# Minibinder variants against an Imperialibacter ferredoxin subunit

The target is the ferredoxin subunit of a nitrite reductase or a ring-hydroxylating dioxygenase from Imperialibacter.

Target sequence: MQWYKVFSSEQAMQNSLTMNKPVKLTAGGKTLCLVMTPKGVFAFHDACPHMRFPLHQGRVNPFGEIVCALHTYRFNMETGEEAEQRGGDLDCCPLEWREDGLYVGVA

Starting binder sequence: MSRELLETLLRALDRRRRHPETPMDELLEPLFDVHAAVEAMGPRGAEGMEILMQAWRAVGSYGGETRRALDEAEERVRRALRRL

A model of the two together, with the target as the first chain:
Amino acid sequence: MQWYKVFSSEQAMQNSLTMNKPVKLTAGGKTLCLVMTPKGVFAFHDACPHMRFPLHQGRVNPFGEIVCALHTYRFNMETGEEAEQRGGDLDCCPLEWREDGLYVGVA
Amino acid sequence: MSRELLETLLRALDRRRRHPETPMDELLEPLFDVHAAVEAMGPRGAEGMEILMQAWRAVGSYGGETRRALDEAEERVRRALRRL
Repeated sequence: MQWYKVFSSEQAMQNSLTMNKPVKLTAGGKTLCLVMTPKGVFAFHDACPHMRFPLHQGRVNPFGEIVCALHTYRFNMETGEEAEQRGGDLDCCPLEWREDGLYVGVA
Repeated sequence: MSRELLETLLRALDRRRRHPETPMDELLEPLFDVHAAVEAMGPRGAEGMEILMQAWRAVGSYGGETRRALDEAEERVRRALRRL
């Protein structure tokens, strides 16, 4: 697993992100989805497990789930679990605050 | 929560009830708009968020309990409208 800095501070993150609005991020040659929510910040691989649709084009519902825009599959962003257990789960990436910023771990 | 947002929830619940063939993404679209508005209210939106979540569960439900869930969510929304 390799670690990449994605923001240099909490202020930088809050200036770049909108609450509950997914964004695309590239780290280590991988395309990731990053989401700031009231419960925390989450990162996962951008391809939806069902049909590989870009998850950053989806939206967050009030239950804290990322909803894929293609077929409304819902995923828990903490565990990666798909709500109805009918497809694959999200490939979640760990996030870590360090002294000099926020880092994402990519396998 | 404003009258406009509550009426948006009622329309979504009614559409789910009367037109169950409607694609789920179309049914959910106005609920995402309500979500953004309630989130913007911060702590004052807590009751609105609860009402939205109940309506969302009902709109998104399938199976034998869907009608009961829609009825309960509609009653909750109408109660909130009467308090305005």

All structures and binding outcomes here come from computation, and none has been measured.

## Around the target's Pro62

Problem: The starting binder is the first reference, meaning the best design so far, on which each mutation is made. What does Leu52Met, in its helix 3, do?

Solution: Predicted binding is weaker. Leu52 rests against Pro62 in a target loop, whereas the methionine design cannot be placed reliably on the target. Both side chains are hydrophobic, so leucine's compact, branched shape may be what matters. Leu52 stays.

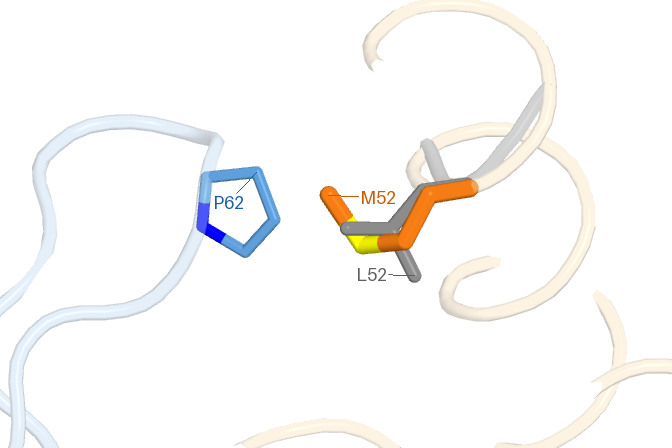
Leu52Met is overlaid on the reference pose near target Pro62, with the old side chain gray, the new one orange and the target residue blue. Only one of the repeated predictions is pictured each time, with dashes for its possible hydrogen bonds; the description keeps to bonds found in a majority of the models.

Problem: How does His35Ser, in the binder's helix 2, compare with the reference?

Solution: This design is less likely to bind, by the model. His35 hydrogen-bonds to the backbone of target Val60 and lies against target Asn61 and Pro62. With serine, the binding mode is uncertain. Serine can form hydrogen bonds but is probably too short to reach the same partners.

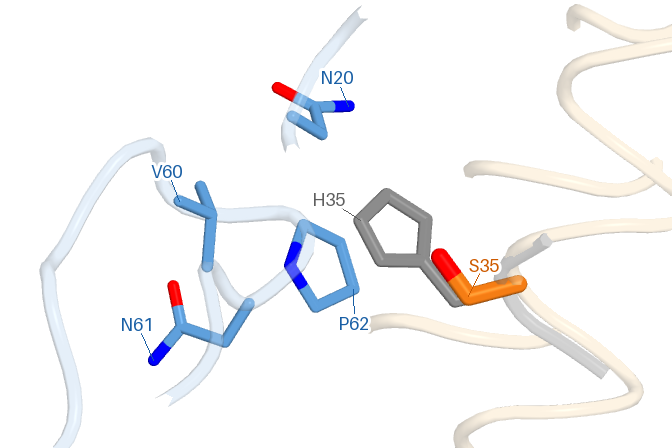
His35Ser is superimposed on the reference pose beside target Asn20, Val60, Asn61 and Pro62.

Problem: What happens with a larger ring at that position, His35Tyr?

Solution: The mutation is predicted to destabilize the complex. No dependable arrangement emerges to replace histidine's contacts. Taken with serine, this suggests that the site needs histidine's particular reach and hydrogen-bonding geometry, and the reference keeps His35.

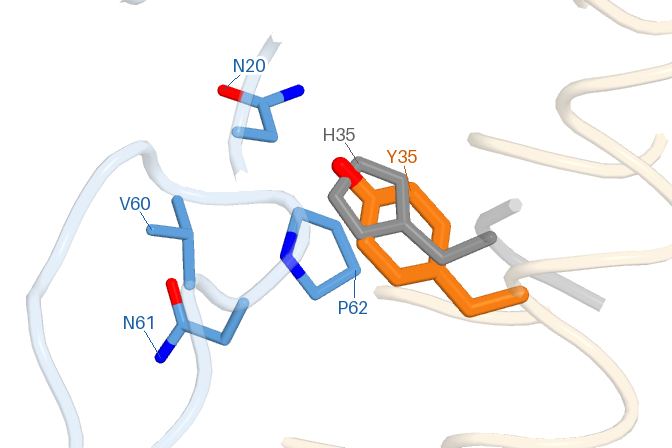
His35Tyr is shown with target Asn20, Val60, Asn61 and Pro62.

## Helix 3 and the target's Phe63 and Arg74

Problem: Met53Ala trims a helix 3 side chain to a methyl group. What follows?

Solution: The model makes binding less likely. Binder Met53 covers target Pro62 and Phe63, and the alanine design has no well-defined position on the target. Alanine suits a helix, but presumably offers too little surface to these nonpolar rings. Met53 is retained.

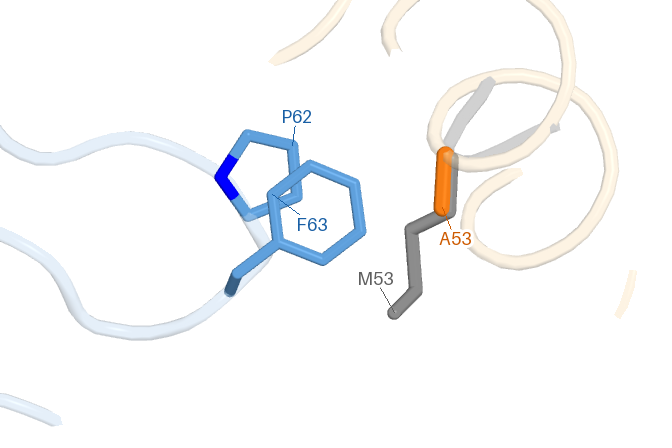
Met53Ala is laid onto the reference pose next to target Pro62 and Phe63.

Problem: Gly60Leu adds a side chain farther along the binder's helix 3. How does the design fare?

Solution: Predicted binding is stronger. Glycine makes no consistent contact, while leucine leans on Arg74 in a target strand. Elsewhere, binder Glu39 gains a hydrogen bond to target Asn20. Arginine's hydrocarbon stem can partner a nonpolar side chain, and leucine favors a helix more than glycine does, so either effect may contribute. This design becomes the reference.

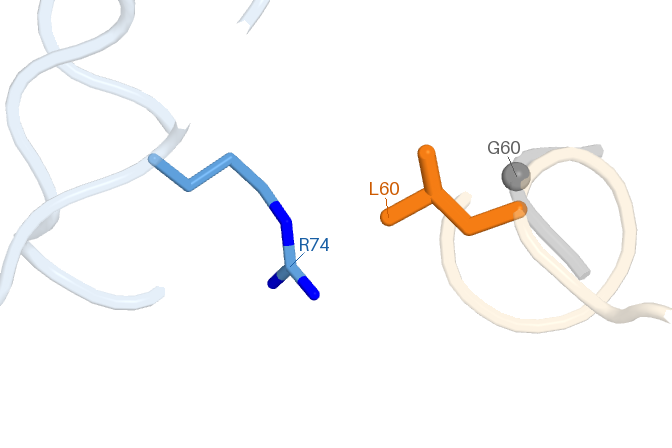
Binder mutation Gly60Leu appears beside target Arg74.

Problem: What is the effect of Arg57Glu, a charge reversal on helix 3?

Solution: The design is far less likely to bind, by the model. Binder Arg57 lies against target Phe63, but with glutamate the model finds no trustworthy placement. An aromatic face generally welcomes a long, positively charged side chain more than a shorter, negative one, which may account for the loss. The mutation is dropped.

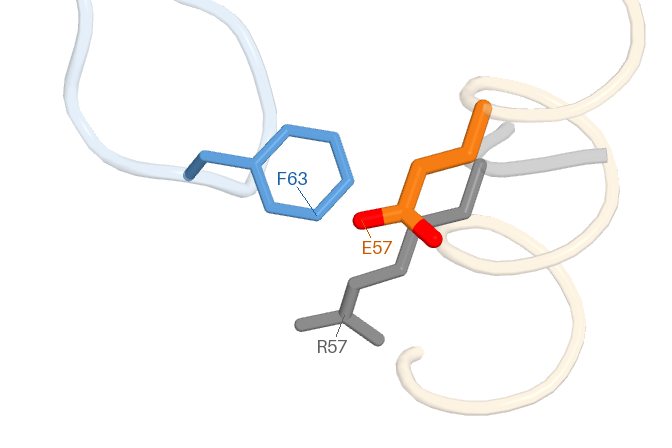
Arg57Glu is drawn with target Phe63.

## The target's strands and adjoining loop

Problem: Phe32Arg puts a positive charge in the binder's helix 2. What is predicted?

Solution: Predicted binding is much weaker. In the reference, Phe32 sits against the target strand residues Arg59, Asn61 and Val67, while the arginine design has no reliable fit. Losing the ring and bringing a like charge near target Arg59 are both plausible causes.

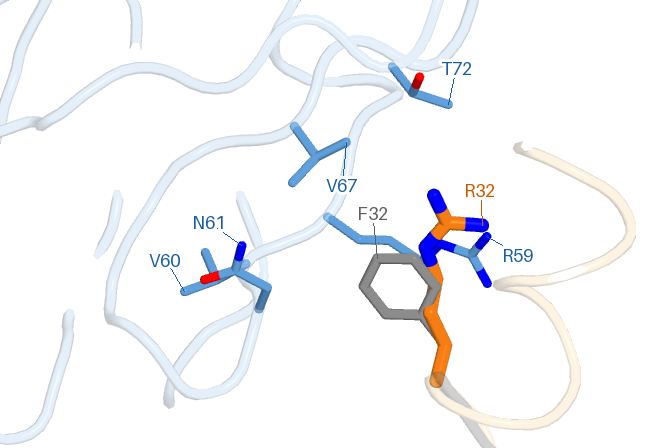
Phe32Arg is overlaid on the reference pose with target Arg59, Val60, Asn61, Val67 and Thr72.

Problem: How does the opposite charge, Phe32Glu, perform?

Solution: It is predicted to destabilize the complex. Glutamate could in principle pair with target Arg59, which might be why the penalty is milder than for arginine. There is no dependable structure to show such a pair, however, and charge appears unable to replace the ring's packing.

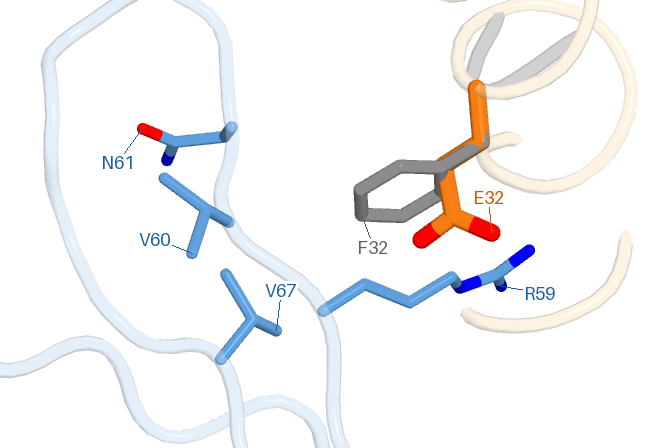
Phe32Glu is superimposed on the reference pose near target Arg59, Val60, Asn61 and Val67.

Problem: What about the neutral amide of Phe32Gln?

Solution: By the model, binding becomes far less likely. The defined seat of Phe32 on the target strands gives way to an uncertain complex. Glutamine is uncharged, so the common problem at this position seems to be the missing ring.

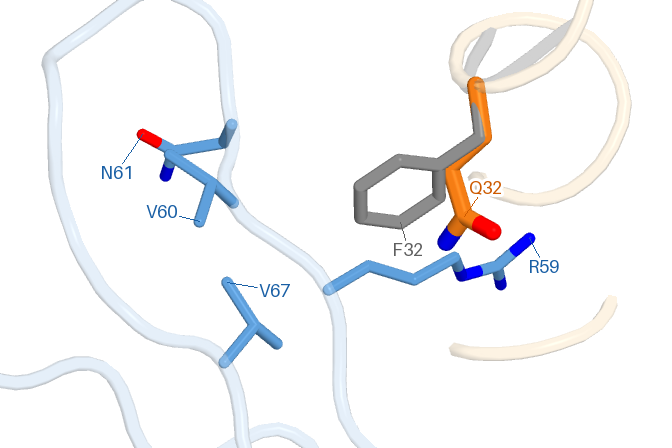
Phe32Gln is laid onto the reference pose beside target Arg59, Val60, Asn61 and Val67.

Problem: Phe32Ser places a small polar group there. What is the result?

Solution: A large destabilization is predicted. The model cannot settle where this binder sits. Serine is unlikely to crowd anything, so it probably leaves target Val67 and its neighbors uncovered. The reference still carries Phe32.

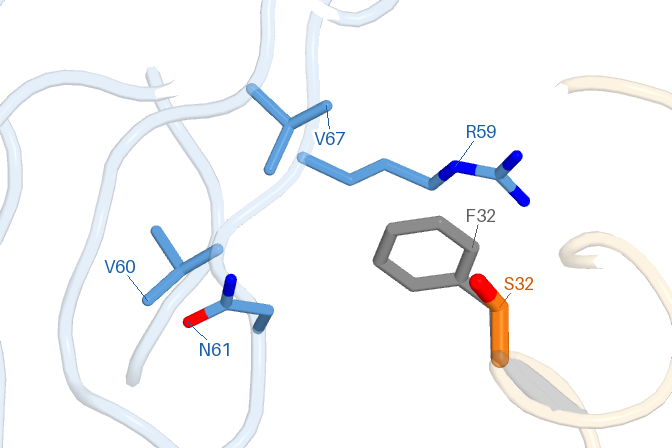
Phe32Ser is set on the reference pose with target Arg59, Val60, Asn61 and Val67.

Problem: Back on helix 3, how does Arg57Phe compare with the reference?

Solution: Predicted binding is far weaker. A ring might look like a natural partner for target Phe63, yet no credible binding mode replaces the one with arginine against that residue. With glutamate also disfavored, arginine's combination of length, flexibility and positive charge seems important. Arg57 remains.

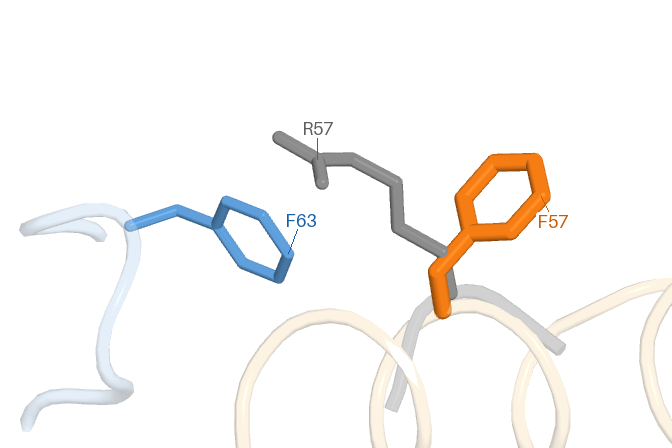
Arg57Phe is shown next to target Phe63.

## Along helix 2 and across to helix 3

Problem: Glu39Met exchanges an acid on helix 2 for a flexible nonpolar chain. What happens?

Solution: The mutation is predicted to stabilize the complex. Glu39 contacts target Asn20 and hydrogen-bonds to it, whereas Met39 only grazes the target loop residues Met19, Asn20 and Pro38. Such light contacts do not fully explain the gain. Possibly the hydrogen bond does not repay the cost of drawing a charged group partly out of water. Met39 joins Leu60 in the new reference.

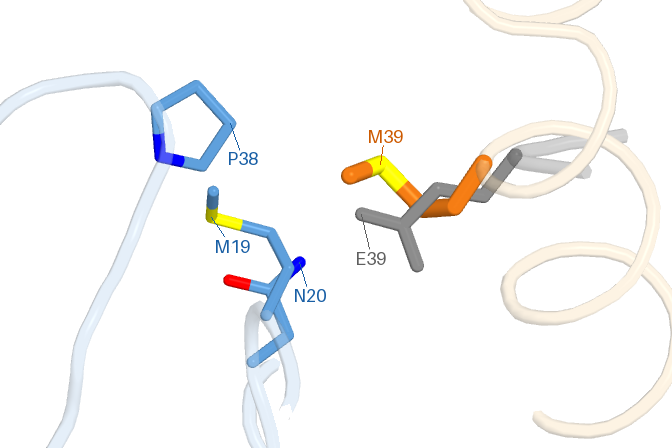
Glu39Met appears with target Met19, Asn20 and Pro38.

Problem: On this reference, what does Phe32Asn do?

Solution: The design is much less likely to bind, by the model. Phe32 still meets target Arg59, Asn61 and Val67 in the reference, and with asparagine the binder's placement is doubtful. A short amide presumably cannot supply the ring's broad nonpolar face. The reference is unchanged.

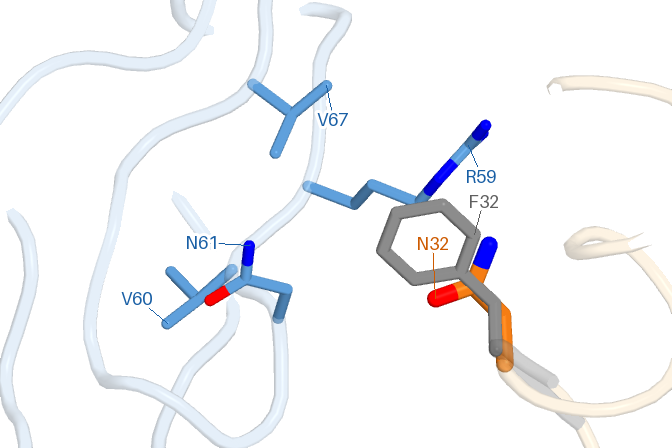
Phe32Asn is drawn beside target Arg59, Val60, Asn61 and Val67.

Problem: Asp25Ala removes a negative charge early in helix 2. How does the design fare?

Solution: Predicted binding is much stronger. Aspartate and alanine both merely brush Thr72 in a target strand, so the contacts leave the result unexplained. Alanine may steady the helix, or spare the interface a charge that has no partner. The mutation is carried forward with Met39 and Leu60 as the new reference.

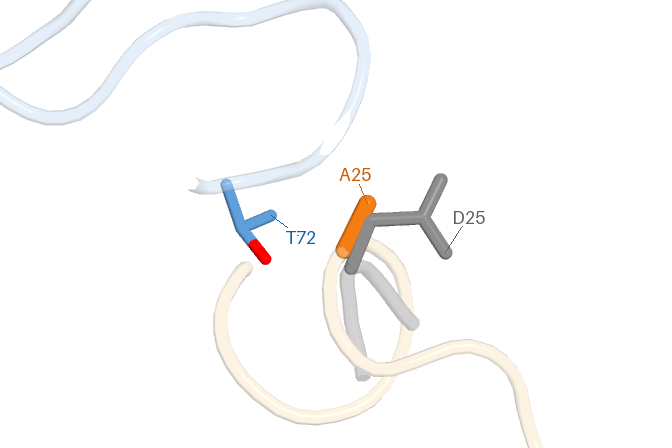
Asp25Ala is shown near target Thr72.

Problem: What follows from Leu52Tyr, which puts an aromatic ring on helix 3?

Solution: The model predicts a greatly destabilized complex. Leucine nestles against target Pro62, while the tyrosine design finds no convincing orientation. Tyrosine may be too bulky here, and the earlier methionine result also points to a preference for leucine's shape. Leu52 is kept.

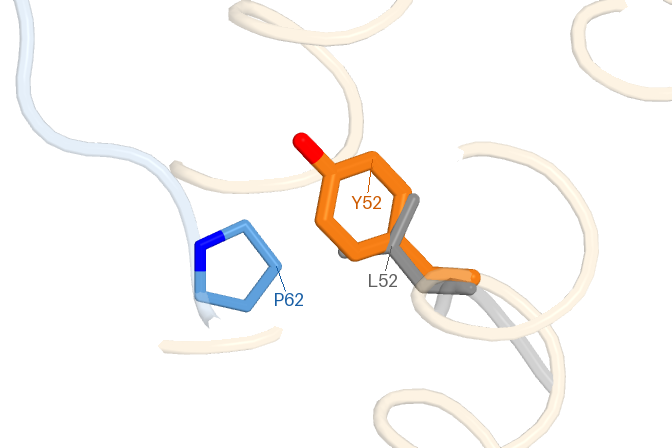
Leu52Tyr appears beside target Pro62.

Problem: How does Met39Phe, on helix 2, compare with the reference?

Solution: Predicted binding is about the same. In the current reference, Met39 rests on target Pro38, and phenylalanine lies against both Pro38 and target Met19. These loops seem to accept either nonpolar shape, with no evident benefit from the added contact. The reference keeps Met39.

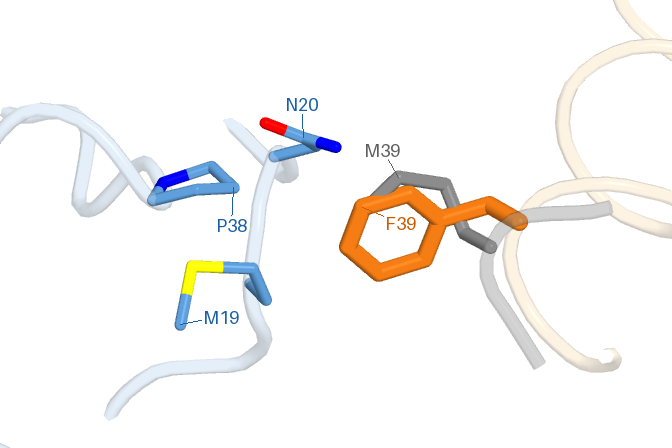
Met39Phe is drawn with target Met19, Asn20 and Pro38.

Problem: Phe32Leu swaps the helix 2 ring for a branched nonpolar side chain. What is predicted?

Solution: By the model, this design is far less likely to bind. Leucine still touches target Arg59 and Asn61 and adds a backbone hydrogen bond with Arg59, but it lacks phenylalanine's contact with target Val67. Elsewhere, binder Asp33 gains a salt bridge to target Arg59, while binder Leu60 loses its hold on target Arg74. The smaller side chain may shift the binder, with the new polar contacts failing to make up for lost packing. Phe32 stays.

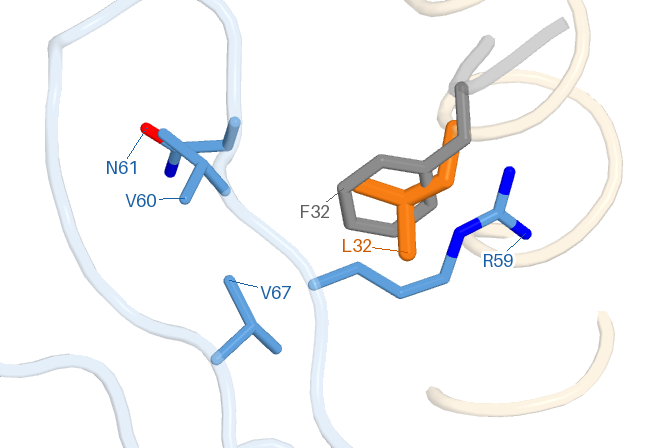
Phe32Leu is shown with target Arg59, Val60, Asn61 and Val67.

## The whole interface

The best design overall is Asp25Ala + Glu39Met + Gly60Leu, and its predicted binding is far stronger than that of the starting binder. Its interface is modelled with confidence.

Final binder sequence: MSRELLETLLRALDRRRRHPETPMAELLEPLFDVHAAVMAMGPRGAEGMEILMQAWRAVLSYGGETRRALDEAEERVRRALRRL

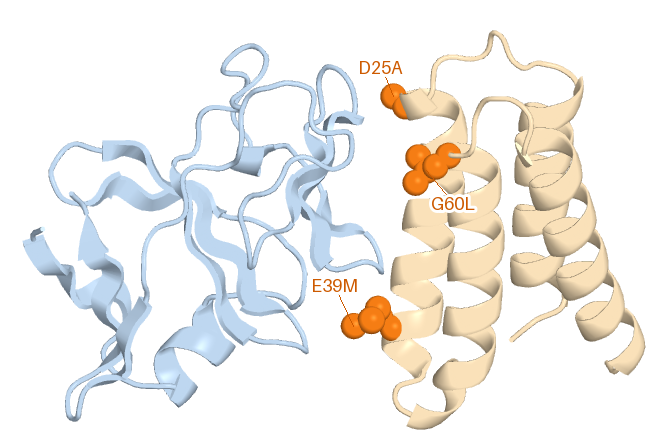
The whole final complex shows the target in pale blue and the binder in pale orange, with side chains that differ from the start as orange spheres.

The predictions favor a binder that covers the target's strands and its Pro62–Phe63 loop with closely fitting, largely nonpolar side chains. On helix 2, position 32 calls for phenylalanine against target Arg59, Asn61 and Val67, and position 35 for histidine bonded to the backbone of target Val60. Binder Glu29 forms a salt bridge with target Arg59 and binder Leu28 meets target Thr72, though neither position is varied.

On helix 3, the model prefers Leu52, Met53 and Arg57 around target Pro62 and Phe63, where binder Met49 and Trp56 also make contact but are untested. It also favors leucine at binder position 60 against target Arg74, methionine or phenylalanine at 39 beside target Pro38, and alanine over aspartate at 25.

The predictions argue against charged, polar or smaller aliphatic residues at binder position 32, serine or tyrosine at 35, methionine or tyrosine at 52, alanine at 53, and glutamate or phenylalanine at 57. Hydrophobicity alone appears insufficient at these central positions, where the predictions favor a side chain of the matching size and shape.